# Minibinder edits against a Radiobacillus DinB family protein

The target was a DinB family protein from Radiobacillus.

Target sequence: MISSLEIYKKQRMYSWNKEGWFVPLSLSLEGLGATDAAWKPPQGGNTIWQMVNHMNYWNERILLGLNGKSYVSNLPNEDTFGDPGHAEDTSGWSDTLKRTHRIANEIEKMLDELTEEELQVLPVYKDLSEWMMHDAYHTGQIVLLRKLQGSWPMKRG

Starting binder: SSDEDDRTLRAAAQAAIENPDDFELAFQFARAIRRILSSPDPTDAQREAVSDYVRQFVQAVDQFEADSGGDDGDASGYSFFRGQRPQ

Computed backbone of the complex, before any changes:
């Protein structure tokens, strides 16, 4: 019988950096610069930069919960998206992506270190199944926006 | 020591079971489990105690949620993303 922890480890792998049925988050962001991350969709909605801010916020909350810390959100949802970004702010975009990579690596480390017994008693445990869908949902939006703006790689490297 | 780890596990488990809505006690219980299971040679008795306390805790949480949150669309009356749908 496969454990919840084993399932979540696999789901994180395919959501973050391994391509299975869909493009994972890390590949959806590959080669994307600040200009395209800050690109405003013509019909409205969030920029890719805002979507990444939003995922970083919620993934950090999960990481806090896995580390046995308070993780309940203290922000309205709109505020979790943050600023739309700026086309010329290369260092700000780089910092945003460094945060994305750090959080993903630390989540992987925590899931590798936890036992099923430990996981089951953490308050965050009941949130994990809903959380697992969140990155994949927004990754789909990112890939679509990159196709619309013309920044999606044709060759897929 | 192993004896101290056993006493810490029992105390943390009992506190968390008695207060299933207290996140800090749950964190302490999780930490006590880690100390037992990450040691080089946990005994069968220690493994069984961890399993038994975890089962009791899960049952206490389930009962607490049934007592306090049964009138909305989710199991606990709490959603991690409640009111926070992406655009």
């Amino acid at each position: 019988m496969i454990s919840s922890l084993e399932i979540y480890k696999k789901q994180r792998m395919y959501s973050w950096n391994k391509e299975g049925w869909f493009v994972p988050l890390s590949l959806s962001l590959e080669g994307l610069g600040a200009t395209d991350a800050a690109w405003k969709p013509p019909q409205g909605g969030n920029t890719i930069w805002q979507m990444v801010n939003h995922m970083n916020y919620w993934n950090e909350r999960i990481l806090l919960g896995l580390n046995g810390k308070s993780y309940v959100s203290n922000l309205p949802n709109e505020d979790t998206f943050g600023d739309p970004g700026h086309a010329e702010d290369t260092s700000g975009w780089s910092d945003t992506l460094k945060r994305t990579h750090r959080i993903a690596n630390e989540i992987e480390k925590m899931l590798d270190e936890l036992t099923e017994e430990e996981l089951q008693v953490l308050p965050v445990y009941k949130d994990l199944s809903e959380w697992m869908m969140h990155d994949a949902y927004h990754t789909g939006q990112i890939v679509l926006l990159r196709k619309l703006q013309g920044s999606w790689p044709m060759k897929r490297g | 020591s192993s004896d101290e780890d056993d006493r810490t596990l029992r105390a943390a488990a009992q506190a968390a079971i008695e207060n299933p809505d207290d996140f800090e006690l749950a964190f302490q219980f999780a930490r006590a489990i880690r100390r037992i299971l990450s040691s080089p040679d946990p005994t069968d008795a220690q493994r069984e105690a961890v399993s038994d306390y975890v089962r009791q805790f899960v049952q206490a949480v389930d009962q607490f949620e049934a007592d306090s949150g049964g009138d909305d669309g989710d199991a606990s009356g709490y959603s991690f993303f409640r009111g926070q749908r992406p655009q």

Every structure and binding outcome described here was computed, not measured.

## Trial 1: Tyr78Lys + Gly83Arg

Both edits fell in the binder's C-terminal loop, where Tyr78 rested against target Lys126 and Gly83 had no steady partner. On this prediction, the pair would make binding no different, and it was not kept. Lys78 lost the contact, while Arg83 formed a salt bridge with target Asp127 and binder Gln84 reached target Ser73. The gains and the loss may have cancelled.

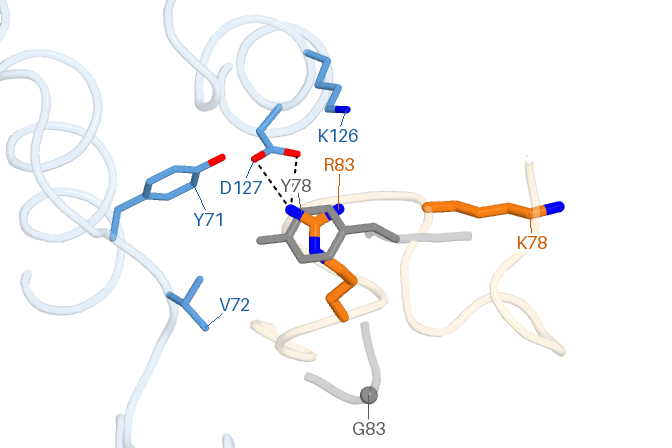
Tyr78Lys + Gly83Arg near target Tyr71, Val72, Lys126 and Asp127, with old side chains gray, new ones orange and target residues blue. Dashes in these pictures mark polar contacts in a single prediction; the text follows the consensus of the predictions, so the two can differ.

## Trial 2: Ala11Glu

Ala11, in the binder's first helix, made no lasting contact with the target. In the model, the change seemed to do nothing, and alanine stayed. Glutamate found no partner either, which probably explains the indifference.

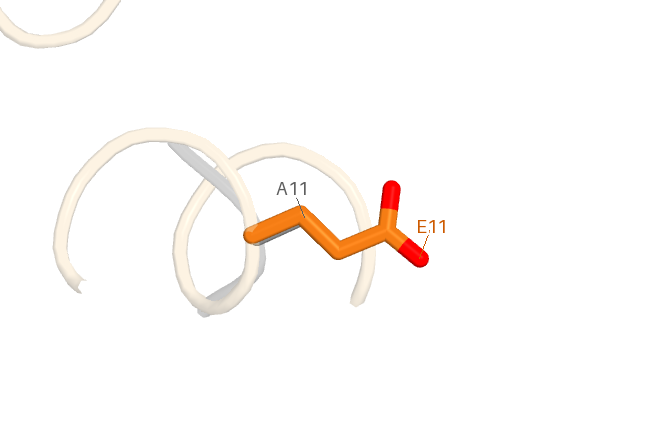
Ala11Glu, with no target residue close enough to draw.

## Trial 3: Arg34His + Pro86Thr

Arg34, in the binder's second helix, lay against target Glu118 and formed a salt bridge with it. Pro86, in the loop, touched target His138. With the current lead as the baseline, the pair lowered predicted affinity and was dropped.

His34 still touched Glu118, but through a hydrogen bond instead of a salt bridge. Thr86 left the target, and the backbone of binder Gly83 gained a hydrogen bond to target Asn77. Either loss could have mattered, and the trial did not separate them.

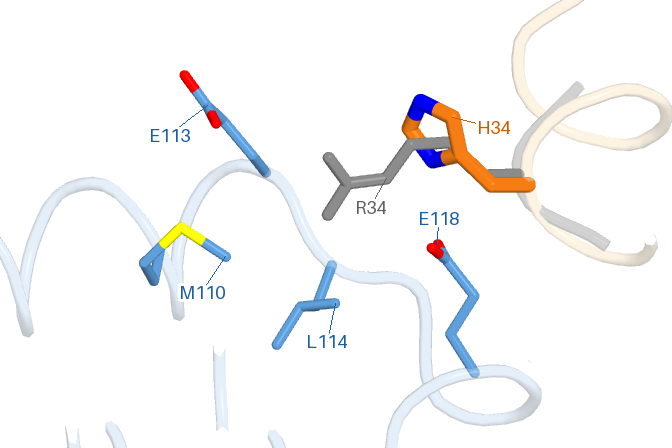
Arg34His beside target Met110, Glu113, Leu114 and Glu118.

## Trial 4: Phe80Leu

Phe80, in the binder's loop, nestled among target Trp58, Arg61, Ile62, Tyr71 and Asp127. The prediction left binding about the same, so the edit was not adopted. The smaller leucine retained only Trp58, and binder Phe81 lost target His134. That so much packing could go unmissed suggested that this patch contributed less than it appeared to.

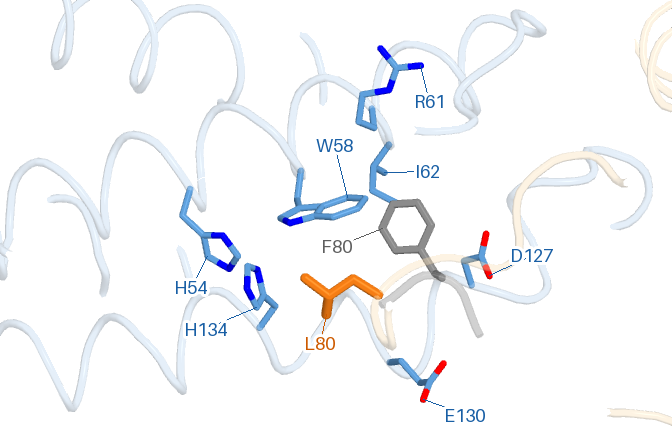
Phe80Leu among target residues including Trp58, Arg61, Ile62, Asp127 and His134.

## Trial 5: Gln84Asn

The binder's loop residue Gln84 touched target Trp58 and Asn77 and hydrogen-bonded to the backbone of target Leu75. The edit appeared to have no real effect on modelled binding and was set aside. The shorter asparagine kept only Trp58, so the hydrogen bond was probably dispensable.

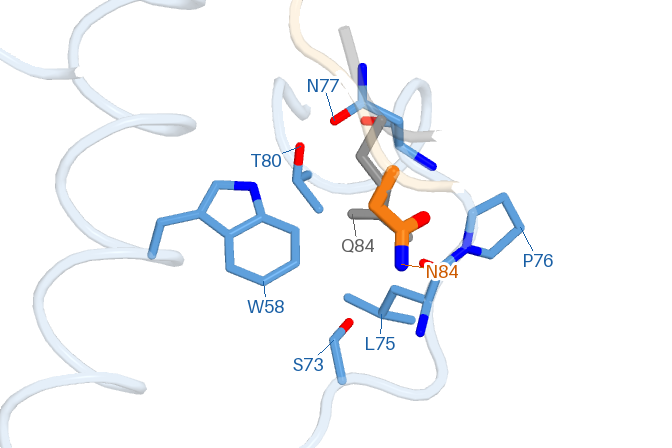
Gln84Asn near target Trp58, Ser73, Leu75, Pro76 and Asn77.

## Trial 6: Arg34Asn

This edit replaced the binder's Arg34, the salt-bridge partner of target Glu118, on its own. Relative to the current lead, predicted affinity fell sharply, and arginine was retained. No reliable bound arrangement emerged, so new contacts could not be read. Short, neutral asparagine probably lacked both the reach and the charge to engage Glu118.

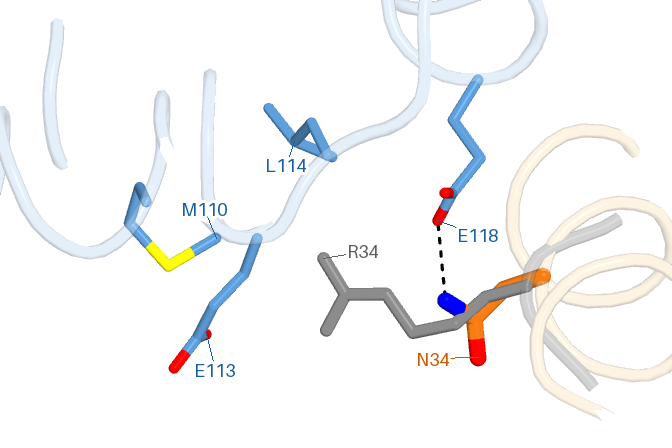
Arg34Asn with target Met110, Glu113, Leu114 and Glu118.

## Trial 7: Phe29Gln

Phe29, in the binder's second helix, leaned on target Val121. On this prediction, Phe29Gln would make binding much weaker, and it was discarded. The variant could not be placed on the target with confidence. A polar amide likely made a poor cover for the hydrophobic valine, and losing the ring may also have loosened the binder's own packing.

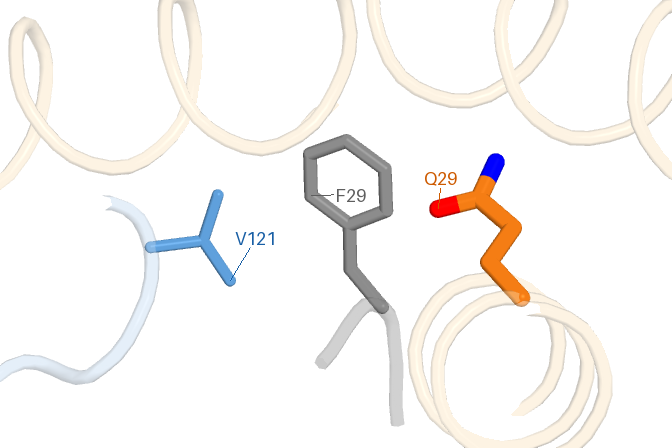
Phe29Gln beside target Val121, with the variant laid onto the earlier design's pose.

## Trial 8: Ile33Val

One turn further along that helix, Ile33 fitted against target Glu117, Glu118 and Val121. The change seemed to hurt badly in the model and was rejected. The complex was too uncertain to assign contacts. Valine is just one carbon smaller, which suggested that this position depended on a very close fit.

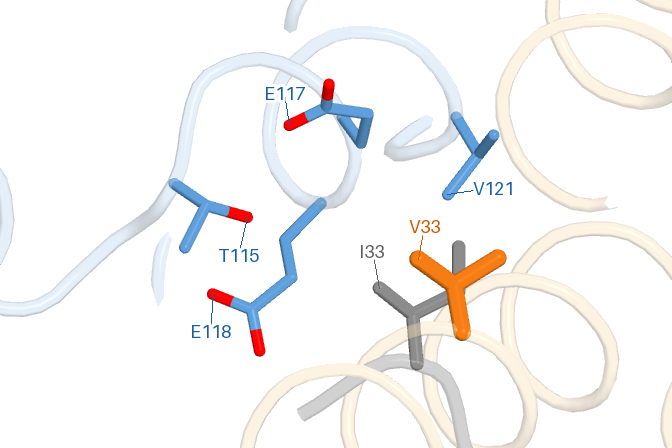
Ile33Val near target Thr115, Glu117, Glu118 and Val121.

## Trial 9: Val54Leu + Phe80Leu

Val54, in the binder's third helix, sat against target Glu117, Gln120 and Val121, while Phe80 occupied the patch around target Trp58. Against the current lead, the pair greatly reduced computed affinity and was not kept. No dependable binding mode remained. Since Phe80Leu alone had been tolerated, Val54Leu was the likelier cause, perhaps because the longer side chain crowded a snug site.

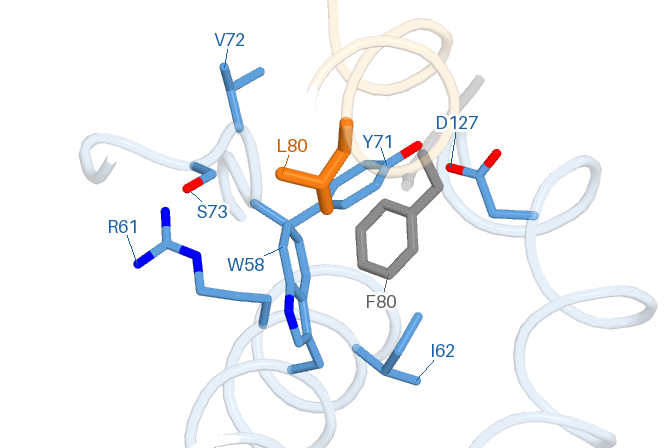
Phe80Leu among target residues including Trp58, Arg61, Ile62, Tyr71 and Asp127.

## Trial 10: Ser76Asp

Ser76, in the binder's loop, had no regular target partner. The prediction put binding at about the same strength, and serine stayed. Aspartate also remained clear of the target, so its charge presumably had little to act on.

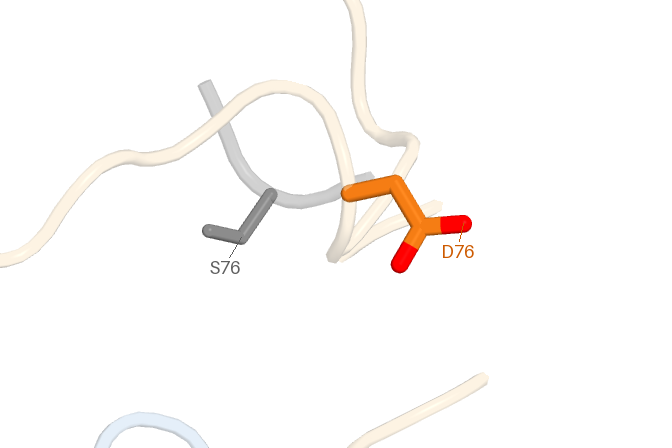
Ser76Asp, with the old binder laid onto the new pose and no target residue near enough to draw.

## Trial 11: Ala30Lys + Ala75Ser

Ala30, in the binder's second helix, touched target Leu122, whereas Ala75 in the loop made no steady contact. The change seemed to help predicted binding, and both edits entered the current lead.

Lys30 kept Leu122, extended along target Val121 and Glu118, and formed a salt bridge with the latter. Ser75 stayed off the target. The loop also shifted: binder Phe80 exchanged target Ile62 and Asp127 for Val72, while binder Phe81 picked up those two and released target Glu130. Lysine's hydrocarbon stem and charged tip plausibly suited this mixed hydrophobic and acidic surface, but neither edit was tested alone.

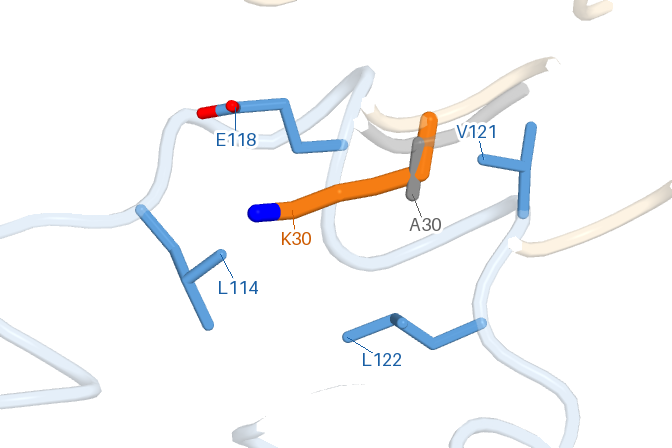
Ala30Lys beside target Leu114, Glu118, Val121 and Leu122.

## Trial 12: Ala45Glu

Ala45, in the binder's third helix, did not engage the target. Compared with the current lead, the edit kept predicted affinity at baseline and was not carried forward. Glutamate made no contact either, consistent with a position outside the interface.

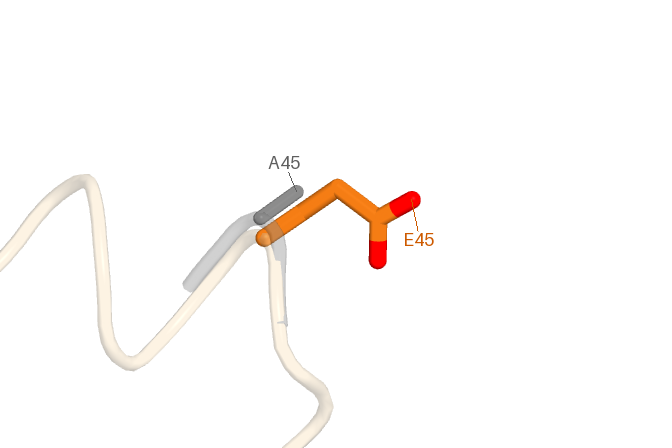
Ala45Glu, with no target residue within drawing distance.

## Trial 13: Ser38Lys

Ser38, in the binder's second helix, had no persistent contact with the target. On this prediction, Ser38Lys would make binding stronger, and it joined the current lead. Lys38 only grazed target Glu113 and Thr115, while binder Tyr78 lost target Lys126. These contacts hardly explained the gain, though attraction to the nearby target glutamates may have contributed.

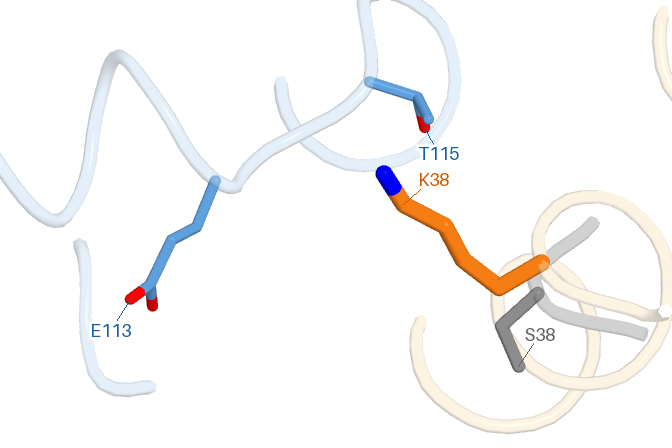
Ser38Lys near target Glu113 and Thr115.

## Trial 14: Val58Arg

Val58, in the binder's third helix, just brushed target Gln120. The edit appeared to improve modelled binding and was added to the current lead. Arg58 lay against target Gln120 and Tyr125 and hydrogen-bonded to the Gln120 backbone. Its length and hydrogen-bond donors probably let it use surface that valine could not reach.

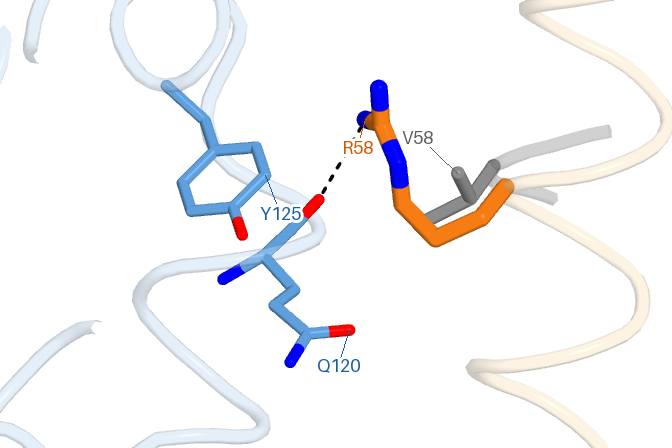
Val58Arg with target Gln120 and Tyr125.

## Trial 15: Arg34His + Pro86Tyr

Binder Arg34 now hydrogen-bonded to the backbone of target Glu113 as well as pairing with Glu118, and binder Pro86 only skimmed target Asn77. With the current lead as the baseline, the pair left predicted affinity about level and was not adopted.

His34 touched and hydrogen-bonded to Glu118, Tyr86 found no steady partner, and binder Gln84 gained a hydrogen bond to target His54. Lys30 may have cushioned the loss of arginine's charge. However, both the background and the edit at position 86 differed from trial 3, leaving the cause open.

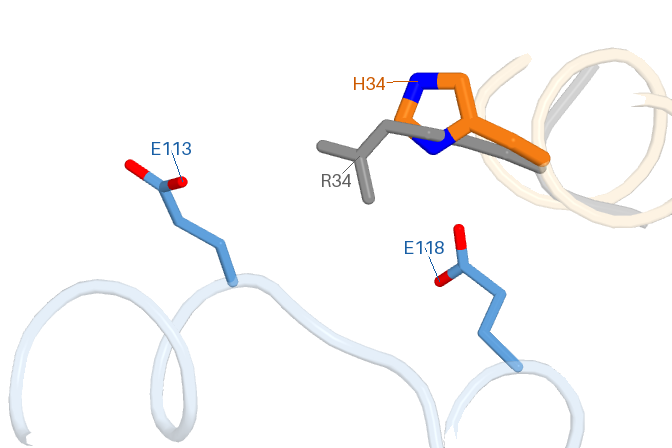
Arg34His beside target Glu113 and Glu118.

## The best design

The best design carried Ala30Lys + Ser38Lys + Val58Arg + Ala75Ser. It was predicted to bind far better than the starting binder, with a confidently modelled interface in which Lys38 hydrogen-bonded to the backbone of target Glu113.

Final sequence: SSDEDDRTLRAAAQAAIENPDDFELAFQFKRAIRRILKSPDPTDAQREAVSDYVRQFRQAVDQFEADSGGDDGDSSGYSFFRGQRPQ

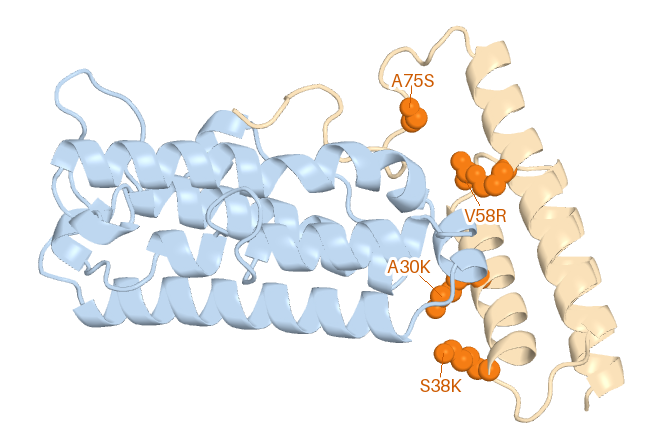
The whole final complex, with the target pale blue, the binder pale orange and side chains that differ from the start as orange spheres.

## What the predictions favored

The predictions favored a close hydrophobic fit around target Val121, supplied by binder Phe29, Ile33 and Val54, with Phe57 alongside. Binder Phe23, Ala26 and Phe27 covered target Pro123, and Leu37 and Val50 met target Glu117, although these were never varied.

Around that core, the predictions favored long, positively charged side chains: Lys30 and Arg34 at target Glu118, Lys38 near target Glu113, and Arg58 at target Gln120 and Tyr125. No edit confined to the C-terminal loop improved predicted binding, and several contacts there proved expendable. Acidic residues placed away from the interface added nothing.

The changes to avoid, on these predictions, were a polar residue at binder position 29, a smaller one at 33, a short neutral one at 34 and, probably, a bulkier one at 54.